Side-chain changes in a minibinder against a DinB-like protein

The target is a DinB-like domain-containing protein from the Terrabacteria group.

Target sequence: MTVQEFQARRVERIAAALAHFVRTTPADKLGWRPRLVGEGRSVLEQAAECVLVNRALAAILRGEETGHPLAGRSGPLLEFQSAEDACAQLESSAAEVAAAILALDDGAMERAFPHWRGPMTGESLLEMPYRNMAYHAGQVNLIQLLLGDSEFHLPPTWL

Starting sequence of the 64-residue minibinder: MSERYNSKTLRDDVYIYFEGFLDLLNDEKFIKRVDIDDLIENSDDFHDASKKFRKEVKEFLEEQ

Here is the predicted structure of the unmutated complex.
């Protein structure tokens, strides 16, 4: 298994897991914002960030230069028509970045790519879609716990 | 029998997932309560580690 195959596979798996956590959050609580230390972002806001970051990373891997995917926004990050729309866009954006990862040759692992935090090697960049979505999966699972749901909703893809 | 990637992959996956919890919880008392390295060492896989971690978070919140 190449590093491209490994990273692409786990990107799609974590996106499916995150979509499952969205589906297992009560529909009337998808916009609820936690207030632990300050106002946190809701499940839907975190899903929107993941979609936009996935698309930006896919563009970078294809050779485009982007700014921070959230920079300069004065309105809603991304409006979803439903929980199912949010889940579909999470999975499709993950498939887009996974395809961009799979298209890389082995020489890309040490090549510098532009990134809004400064140039990154392909090896480091390939971890970012997974790392970002896994981080947000943790926050979504904490939100579920804060709403009184102590069940871990085991994603089917982890069986 | 639970699948085990390798020690590096398990550690990275657990830390990334829990970083989301820790940043949102953002409480120095909780960070000091849980030894993440020890929790990983005593866990069979990601699911087991996650279960233990969520239990610690729940108990901490109930004590506040």

All structures and binding outcomes here are computed predictions, not experimental measurements.

If D13Q is introduced into the starting binder, binding is predicted to weaken greatly. Asp13, in the binder's first helix, forms a salt bridge with target Arg10 and lies against target Tyr130, to which it also hydrogen bonds. The glutamine variant cannot be placed reliably on the target. Since glutamine can still hydrogen bond, the lost charge is a likely cause, although its extra length may also matter.

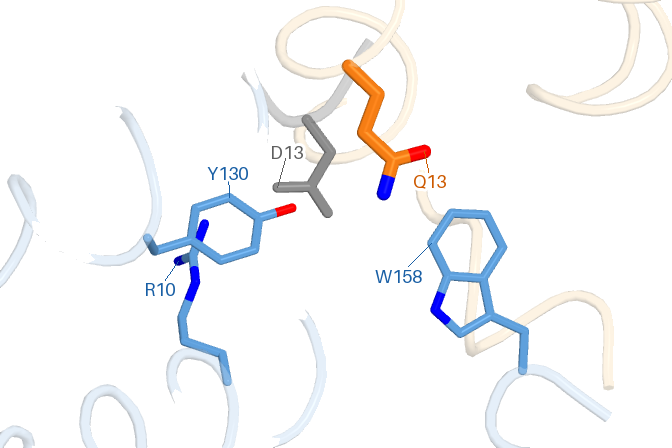
D13Q with target Arg10, Tyr130 and Trp158; close-ups show the old side chain in gray, the new one in orange and target residues in blue. These views use one predicted model apiece and draw its polar contacts as dashes; the text goes by what most predictions agree on, which may be fewer bonds.

Incorporating F46V instead is expected to reduce affinity. Phe46, in the binder's fourth helix, rests against target Trp158, and with valine no dependable bound arrangement emerges. A short, branched side chain probably cannot replace the contact between aromatic rings.

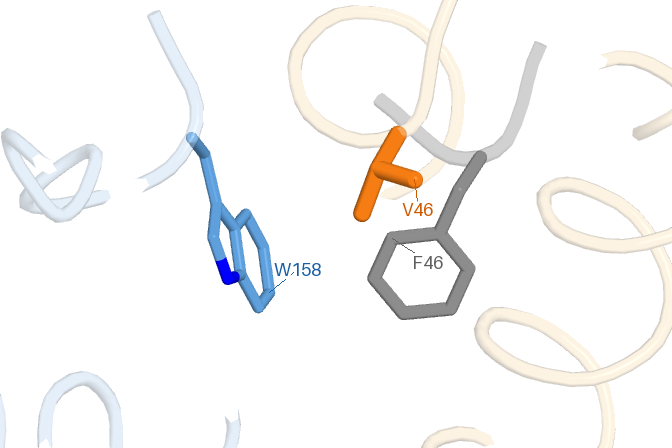
F46V beside target Trp158.

When F21W is introduced into the starting binder, predicted binding improves. Binder Phe21, in the first helix, lies against target Gly138, Asn141 and Leu142. Tryptophan keeps these contacts, reaches target Leu145 and hydrogen bonds to the Gly138 backbone. Glycine leaves a helix surface exposed, which plausibly suits a broad ring with an NH donor. Elsewhere, binder Tyr5 and Ser50 gain contacts with target Leu159 and Phe152, respectively, and binder Arg54 gains a hydrogen bond to the backbone of target Asp149. This variant becomes the parent sequence, the best design so far and the basis for further changes.

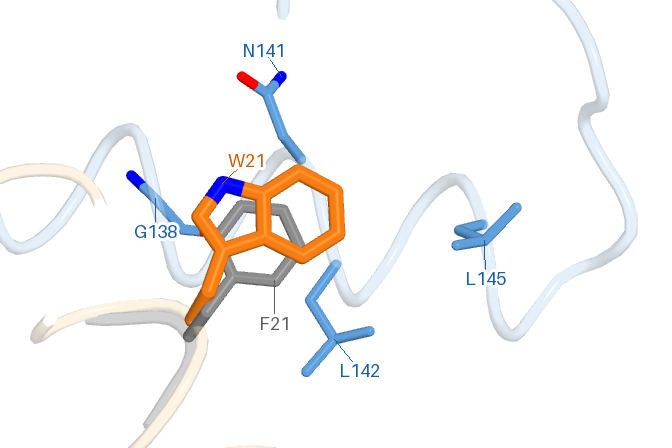
F21W with target Gly138, Asn141, Leu142 and Leu145.

The binder with R54L is predicted to bind far more weakly than the parent sequence. From the fourth helix, binder Arg54 lies along target Leu145 and Phe152 and hydrogen bonds to the target's loop backbone at Asp149 and Glu151. Leucine touches target Leu145 and Ser150 but loses Phe152 and the hydrogen bonds. The site appears to need both the long stem and the polar tip of arginine.

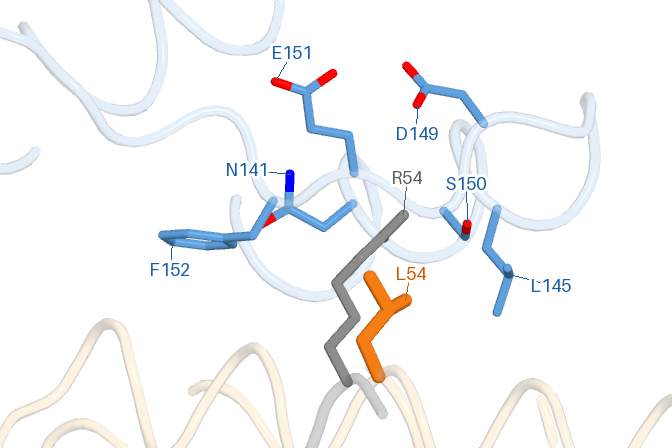
R54L with target Leu145 and the loop from Asp149 to Phe152.

Modelled affinity following L25I decreases relative to the parent sequence. Binder Leu25, at the end of the first helix, only grazes target Leu36 and Leu142. Isoleucine settles against Leu142, but binder Tyr5 loses target Leu159 and binder Tyr17 loses target Trp158. A closer local contact may therefore come at the expense of the fit elsewhere.

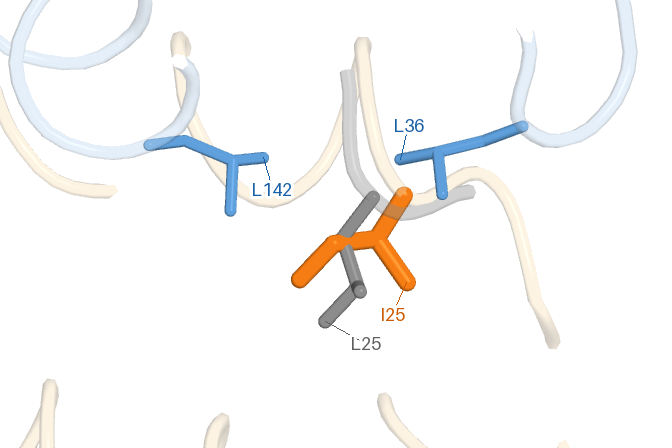
L25I near target Leu36 and Leu142.

If I16T/Y17W is introduced, binding is expected to weaken sharply. In the binder's first helix, Ile16 contacts target Arg131, Ala134 and Tyr135, while Tyr17 contacts target Ala137, Gly138, Asn141 and Trp158 and hydrogen bonds to Asn141. The variant's position on the target is uncertain. Threonine offers less nonpolar surface, and tryptophan adds bulk while removing the hydroxyl, so either change or both could be responsible.

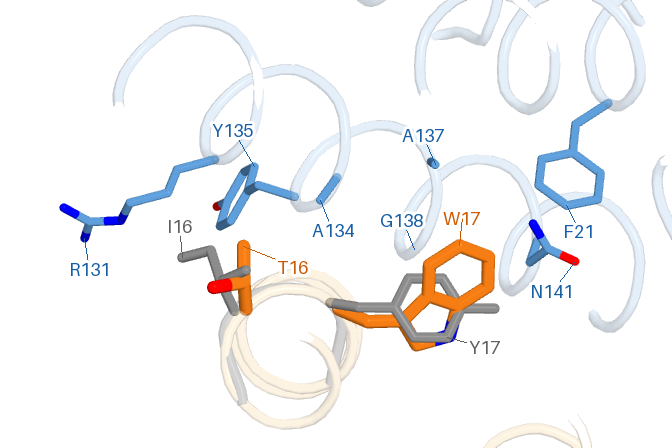
I16T/Y17W with target residues including Arg131, Ala134, Tyr135, Ala137, Gly138 and Asn141.

Incorporating L24E is predicted to reduce affinity greatly. Binder Leu24, late in the first helix, nestles among target Pro34, Gln139, Leu142 and Ile143. Glutamate retains only Pro34 and Leu142. A carboxylate is costly to remove from water, and this largely nonpolar pocket probably offers little in return.

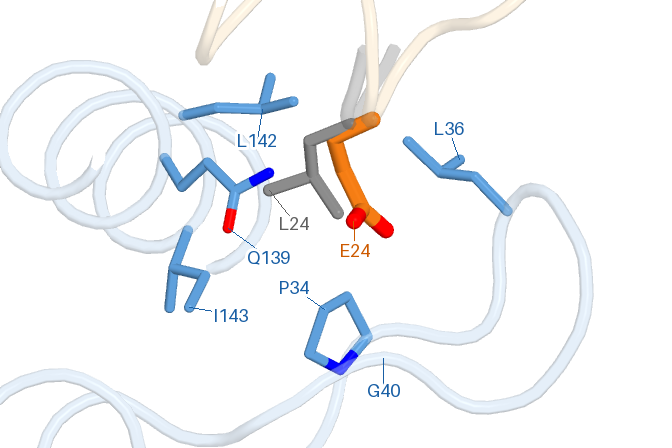
L24E with target residues including Pro34, Gln139, Leu142 and Ile143.

When L61Y is introduced into the parent sequence, computed binding declines steeply. Binder Leu61, near the end of the fourth helix, touches target Leu145, whereas tyrosine finds no consistent partner. Binder Leu24 also loses target Ile143. The longer, rigid ring seems to fit this edge of the interface less well than leucine does.

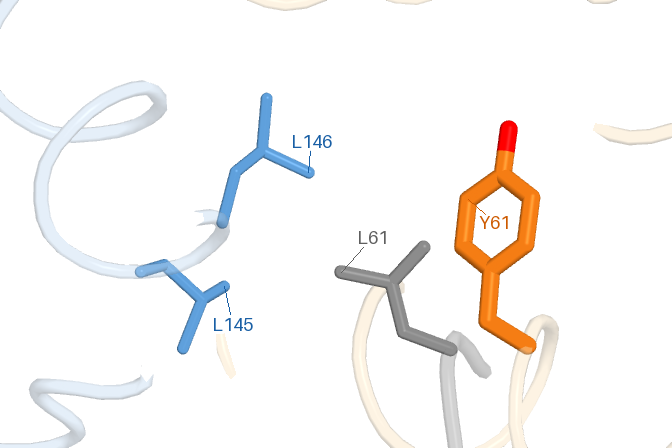
L61Y near target Leu145 and Leu146.

The binder with L25M is a much weaker candidate than the parent sequence in the predictions. Methionine makes fuller contact with target Leu142 than leucine does, but binder Tyr5, Tyr17 and Leu24 lose target Leu159, Trp158 and Ile143, respectively. As with isoleucine, pressing closer here may disturb the seating of the first helix.

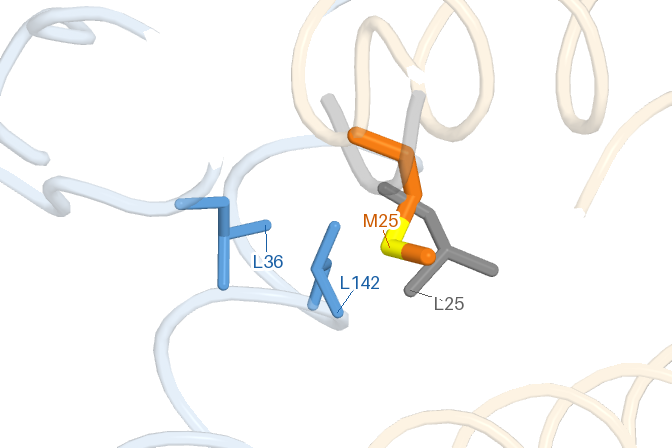
L25M near target Leu36 and Leu142.

Predicted affinity following L24N/R54F falls far below that of the parent sequence. Binder Asn24 keeps only target Leu142 from the pocket that leucine fills. Binder Phe54 contacts target Leu145, Ser150 and Phe152 but cannot make arginine's hydrogen bonds to the loop backbone. Both losses resemble those of earlier single changes, though their shares here cannot be separated.

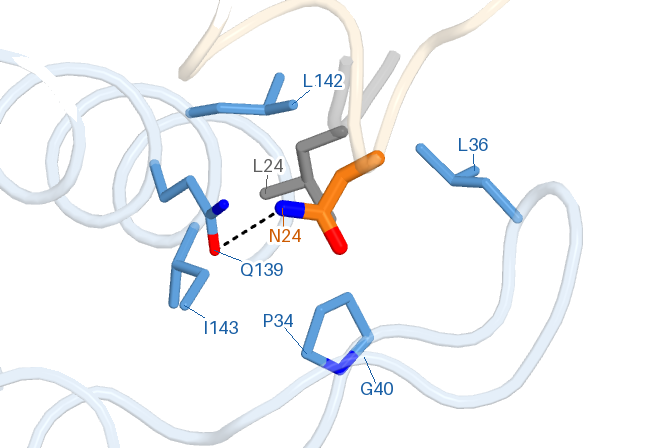
The L24N change with target residues including Pro34, Gln139, Leu142 and Ile143.

If S50N is introduced, binding is predicted to weaken. Serine and asparagine at this fourth-helix position both touch target Phe152. However, neighbouring binder Lys51 loses that ring, and binder Leu24 and Leu61 lose target Ile143 and Leu145, respectively. The smaller serine may let the helix sit closer to the target.

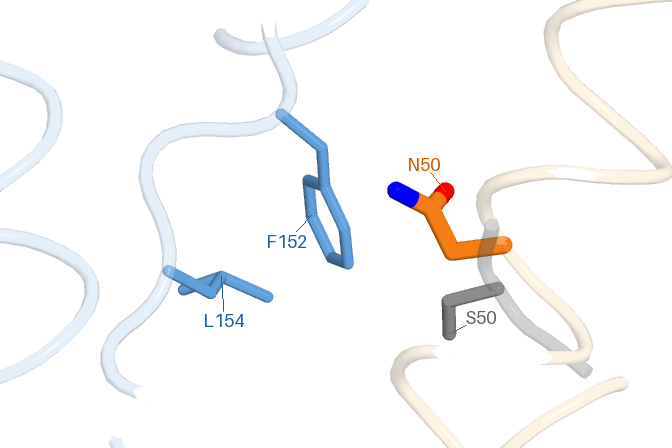
S50N with target Phe152 and Leu154.

Incorporating Y17Q is expected to reduce affinity severely. No reliable complex is obtained, so glutamine's contacts are unknown. Its amide could in principle hydrogen bond to target Asn141 as binder Tyr17 does, which suggests that the ring's reach and its fit against target Ala137, Gly138 and Trp158 also matter.

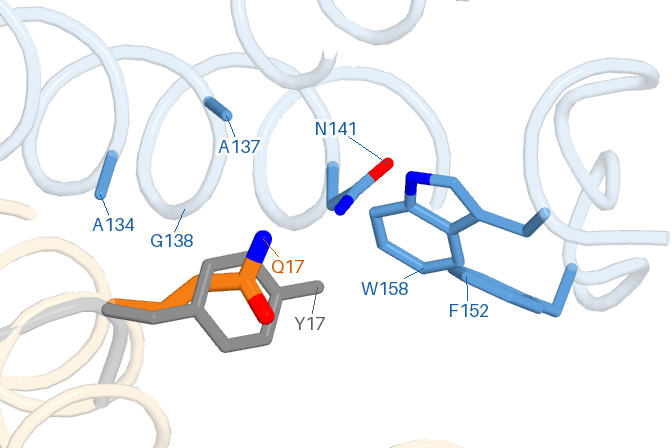
Y17Q with target residues including Ala137, Gly138, Asn141 and Trp158.

When E19S/D23L is introduced into the parent sequence, modelled binding declines sharply. Binder Glu19 and Asp23, a turn apart on the first helix, both lie against target Tyr135, and Asp23 hydrogen bonds to it. The variant has no well-defined binding mode. Serine shortens one side chain and leucine removes the other's hydrogen-bond acceptor, but neither change is tested alone.

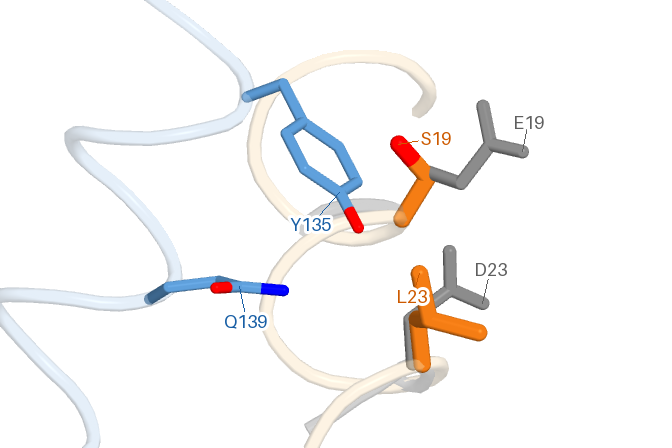
E19S/D23L with target Tyr135 and Gln139.

The binder with L24K is expected to bind more weakly than the parent sequence. Lysine keeps target Gln139 and Leu142 but gives up Pro34 and Ile143, and binder Tyr5, Tyr17 and Leu61 also lose contacts. The penalty is milder than with glutamate, perhaps because lysine's longer hydrocarbon stem partly imitates leucine while its charge reaches water.

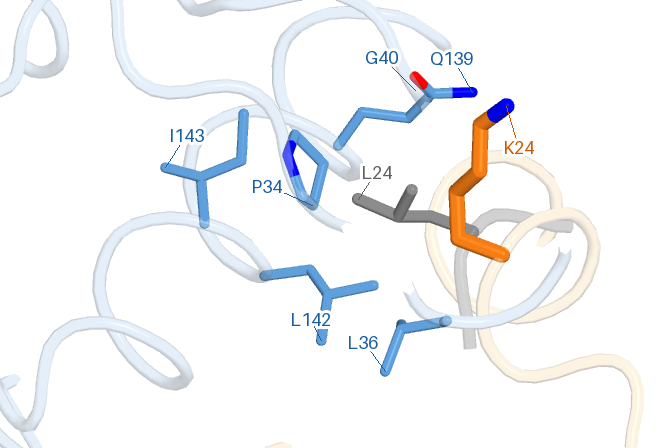
L24K with target residues including Pro34, Gln139, Leu142 and Ile143.

Computed affinity following Y17T decreases greatly relative to the parent sequence. Threonine touches only target Ala134, leaving all of tyrosine's partners, including the hydrogen-bonded Asn141. Among other shifts, the salt bridge between binder Asp13 and target Arg10 disappears. As with glutamine, a smaller polar side chain seems unable to span this site.

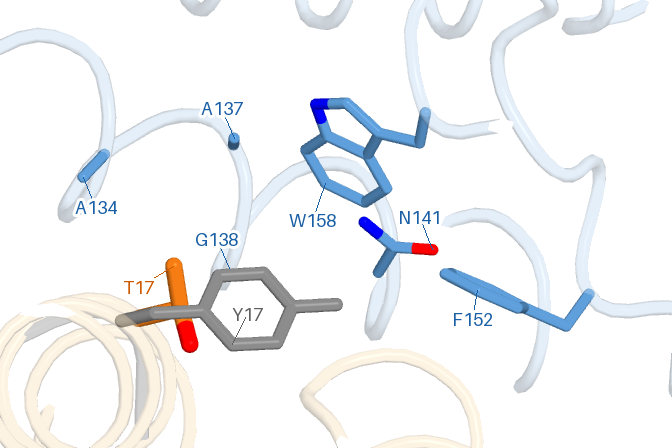
Y17T with target residues including Ala134, Ala137, Gly138, Asn141 and Trp158.

If G20S is introduced, binding is predicted to become far weaker. Binder Gly20, in the first helix, makes only glancing contact with target Tyr135, Gly138 and Gln139, yet the serine variant cannot be positioned with any certainty. The binder and target helices probably approach too closely here to admit even a small side chain.

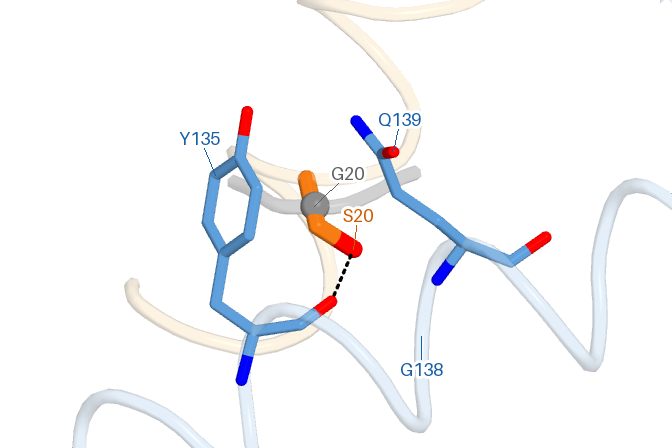
G20S with target Tyr135, Gly138 and Gln139.

Incorporating Y5I is expected to boost affinity. Binder Tyr5, in a loop near the amino terminus, touches target Leu159, while isoleucine has no persistent contact with the target. The contacts do not explain the gain. The variant, carrying Y5I/F21W, becomes the parent sequence.

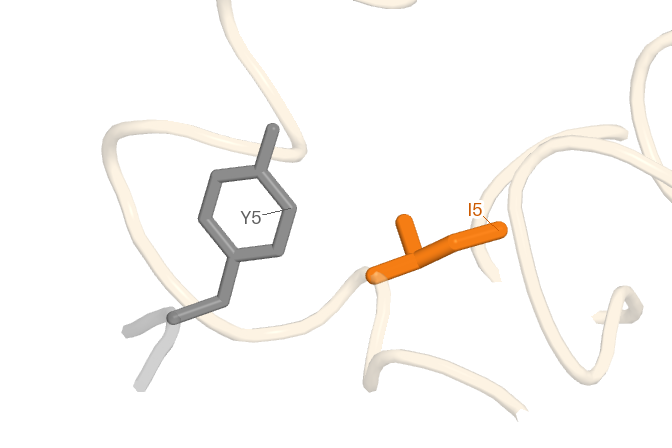
Y5I, with the old binder laid onto the new pose and no target residue close enough to be drawn.

When Y17M/L25V is introduced into this parent sequence, predicted binding declines greatly. Binder Met17 touches target Phe21, Ala137, Gly138 and Trp158 but loses Asn141 and its hydrogen bond. Binder Val25 rests on target Leu36, which leucine only brushes. Binder Asp13 trades its salt bridge with target Arg10 for one with target Arg13, binder Asp12 takes over Arg10, and binder Thr9 and Glu19 lose target Phe6 and Tyr135, respectively. The first helix appears to shift, and either change could contribute.

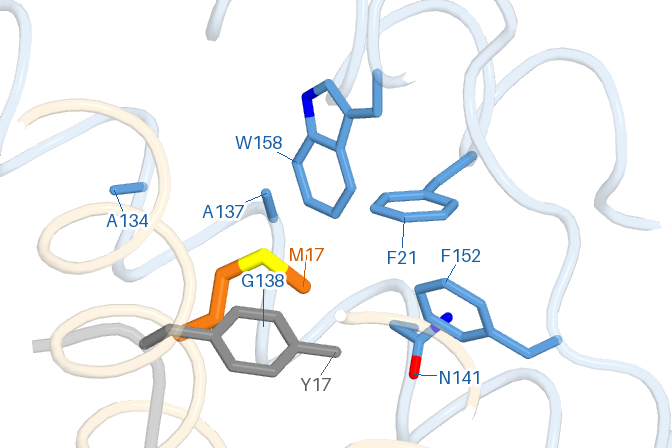
The Y17M change with target residues including Phe21, Ala137, Gly138, Asn141 and Trp158.

The binder with L10E/H47V is predicted to bind more strongly than the parent sequence. Neither leucine nor glutamate at binder position 10, in the first helix, engages the target consistently. In the fourth helix, binder His47 touches target Leu154 and Leu159, whereas valine touches Leu154 and Trp158. Binder Asn26 also gains a hydrogen bond to the backbone of target Val37. Valine may suit its nonpolar neighbours, and glutamate may act through the binder's own fold, but neither can be credited alone. Both changes are kept.

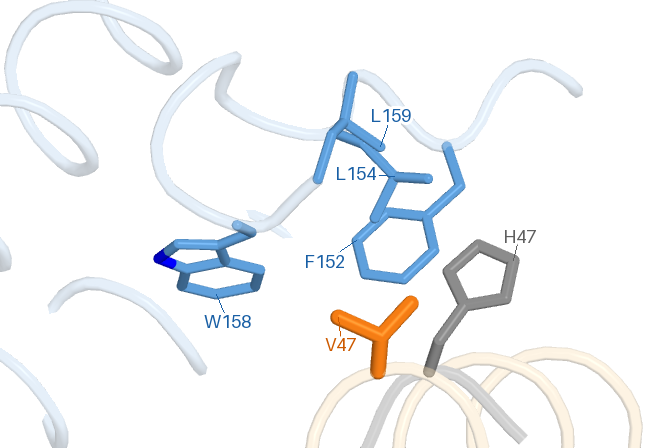
The H47V change with target Phe152, Leu154, Trp158 and Leu159.

The best design overall thus carries Y5I/L10E/F21W/H47V. Its predicted binding is far better than that of the starting binder, and its interface is modelled with confidence.

Final sequence: MSERINSKTERDDVYIYFEGWLDLLNDEKFIKRVDIDDLIENSDDFVDASKKFRKEVKEFLEEQ

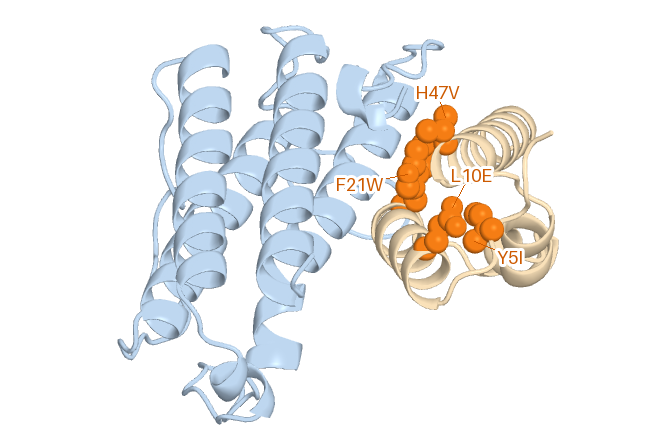
The final complex, with the target in pale blue, the binder in pale orange and the side chains that differ from the start as orange spheres.

The predictions favor a binder that meets this target with two helices. On the first, they favor aspartate at position 13 to pair with target Arg10, tyrosine at 17 to reach target Asn141 and Trp158, glycine at 20 for close approach, tryptophan at 21 over target Gly138, Leu142 and Leu145, and leucine at 24 in the pocket beside target Pro34. Binder Ile16, Glu19 and Asp23 surround target Tyr135 and seem worth keeping, though they are tested only in paired changes.

On the fourth helix, the predictions favor an aromatic ring at 46 against target Trp158, a small residue at 50 beside target Phe152, arginine at 54 to hydrogen bond to the target's loop backbone, and leucine at 61 against target Leu145. They also favor binder Ile5, and Glu10 together with Val47. They argue against charge at 24, a side chain at 20, replacing the tyrosine at 17, a purely nonpolar residue at 54, added bulk at 50 or 61, and exchanging Leu25 for a residue that gains local contact while contacts elsewhere are lost.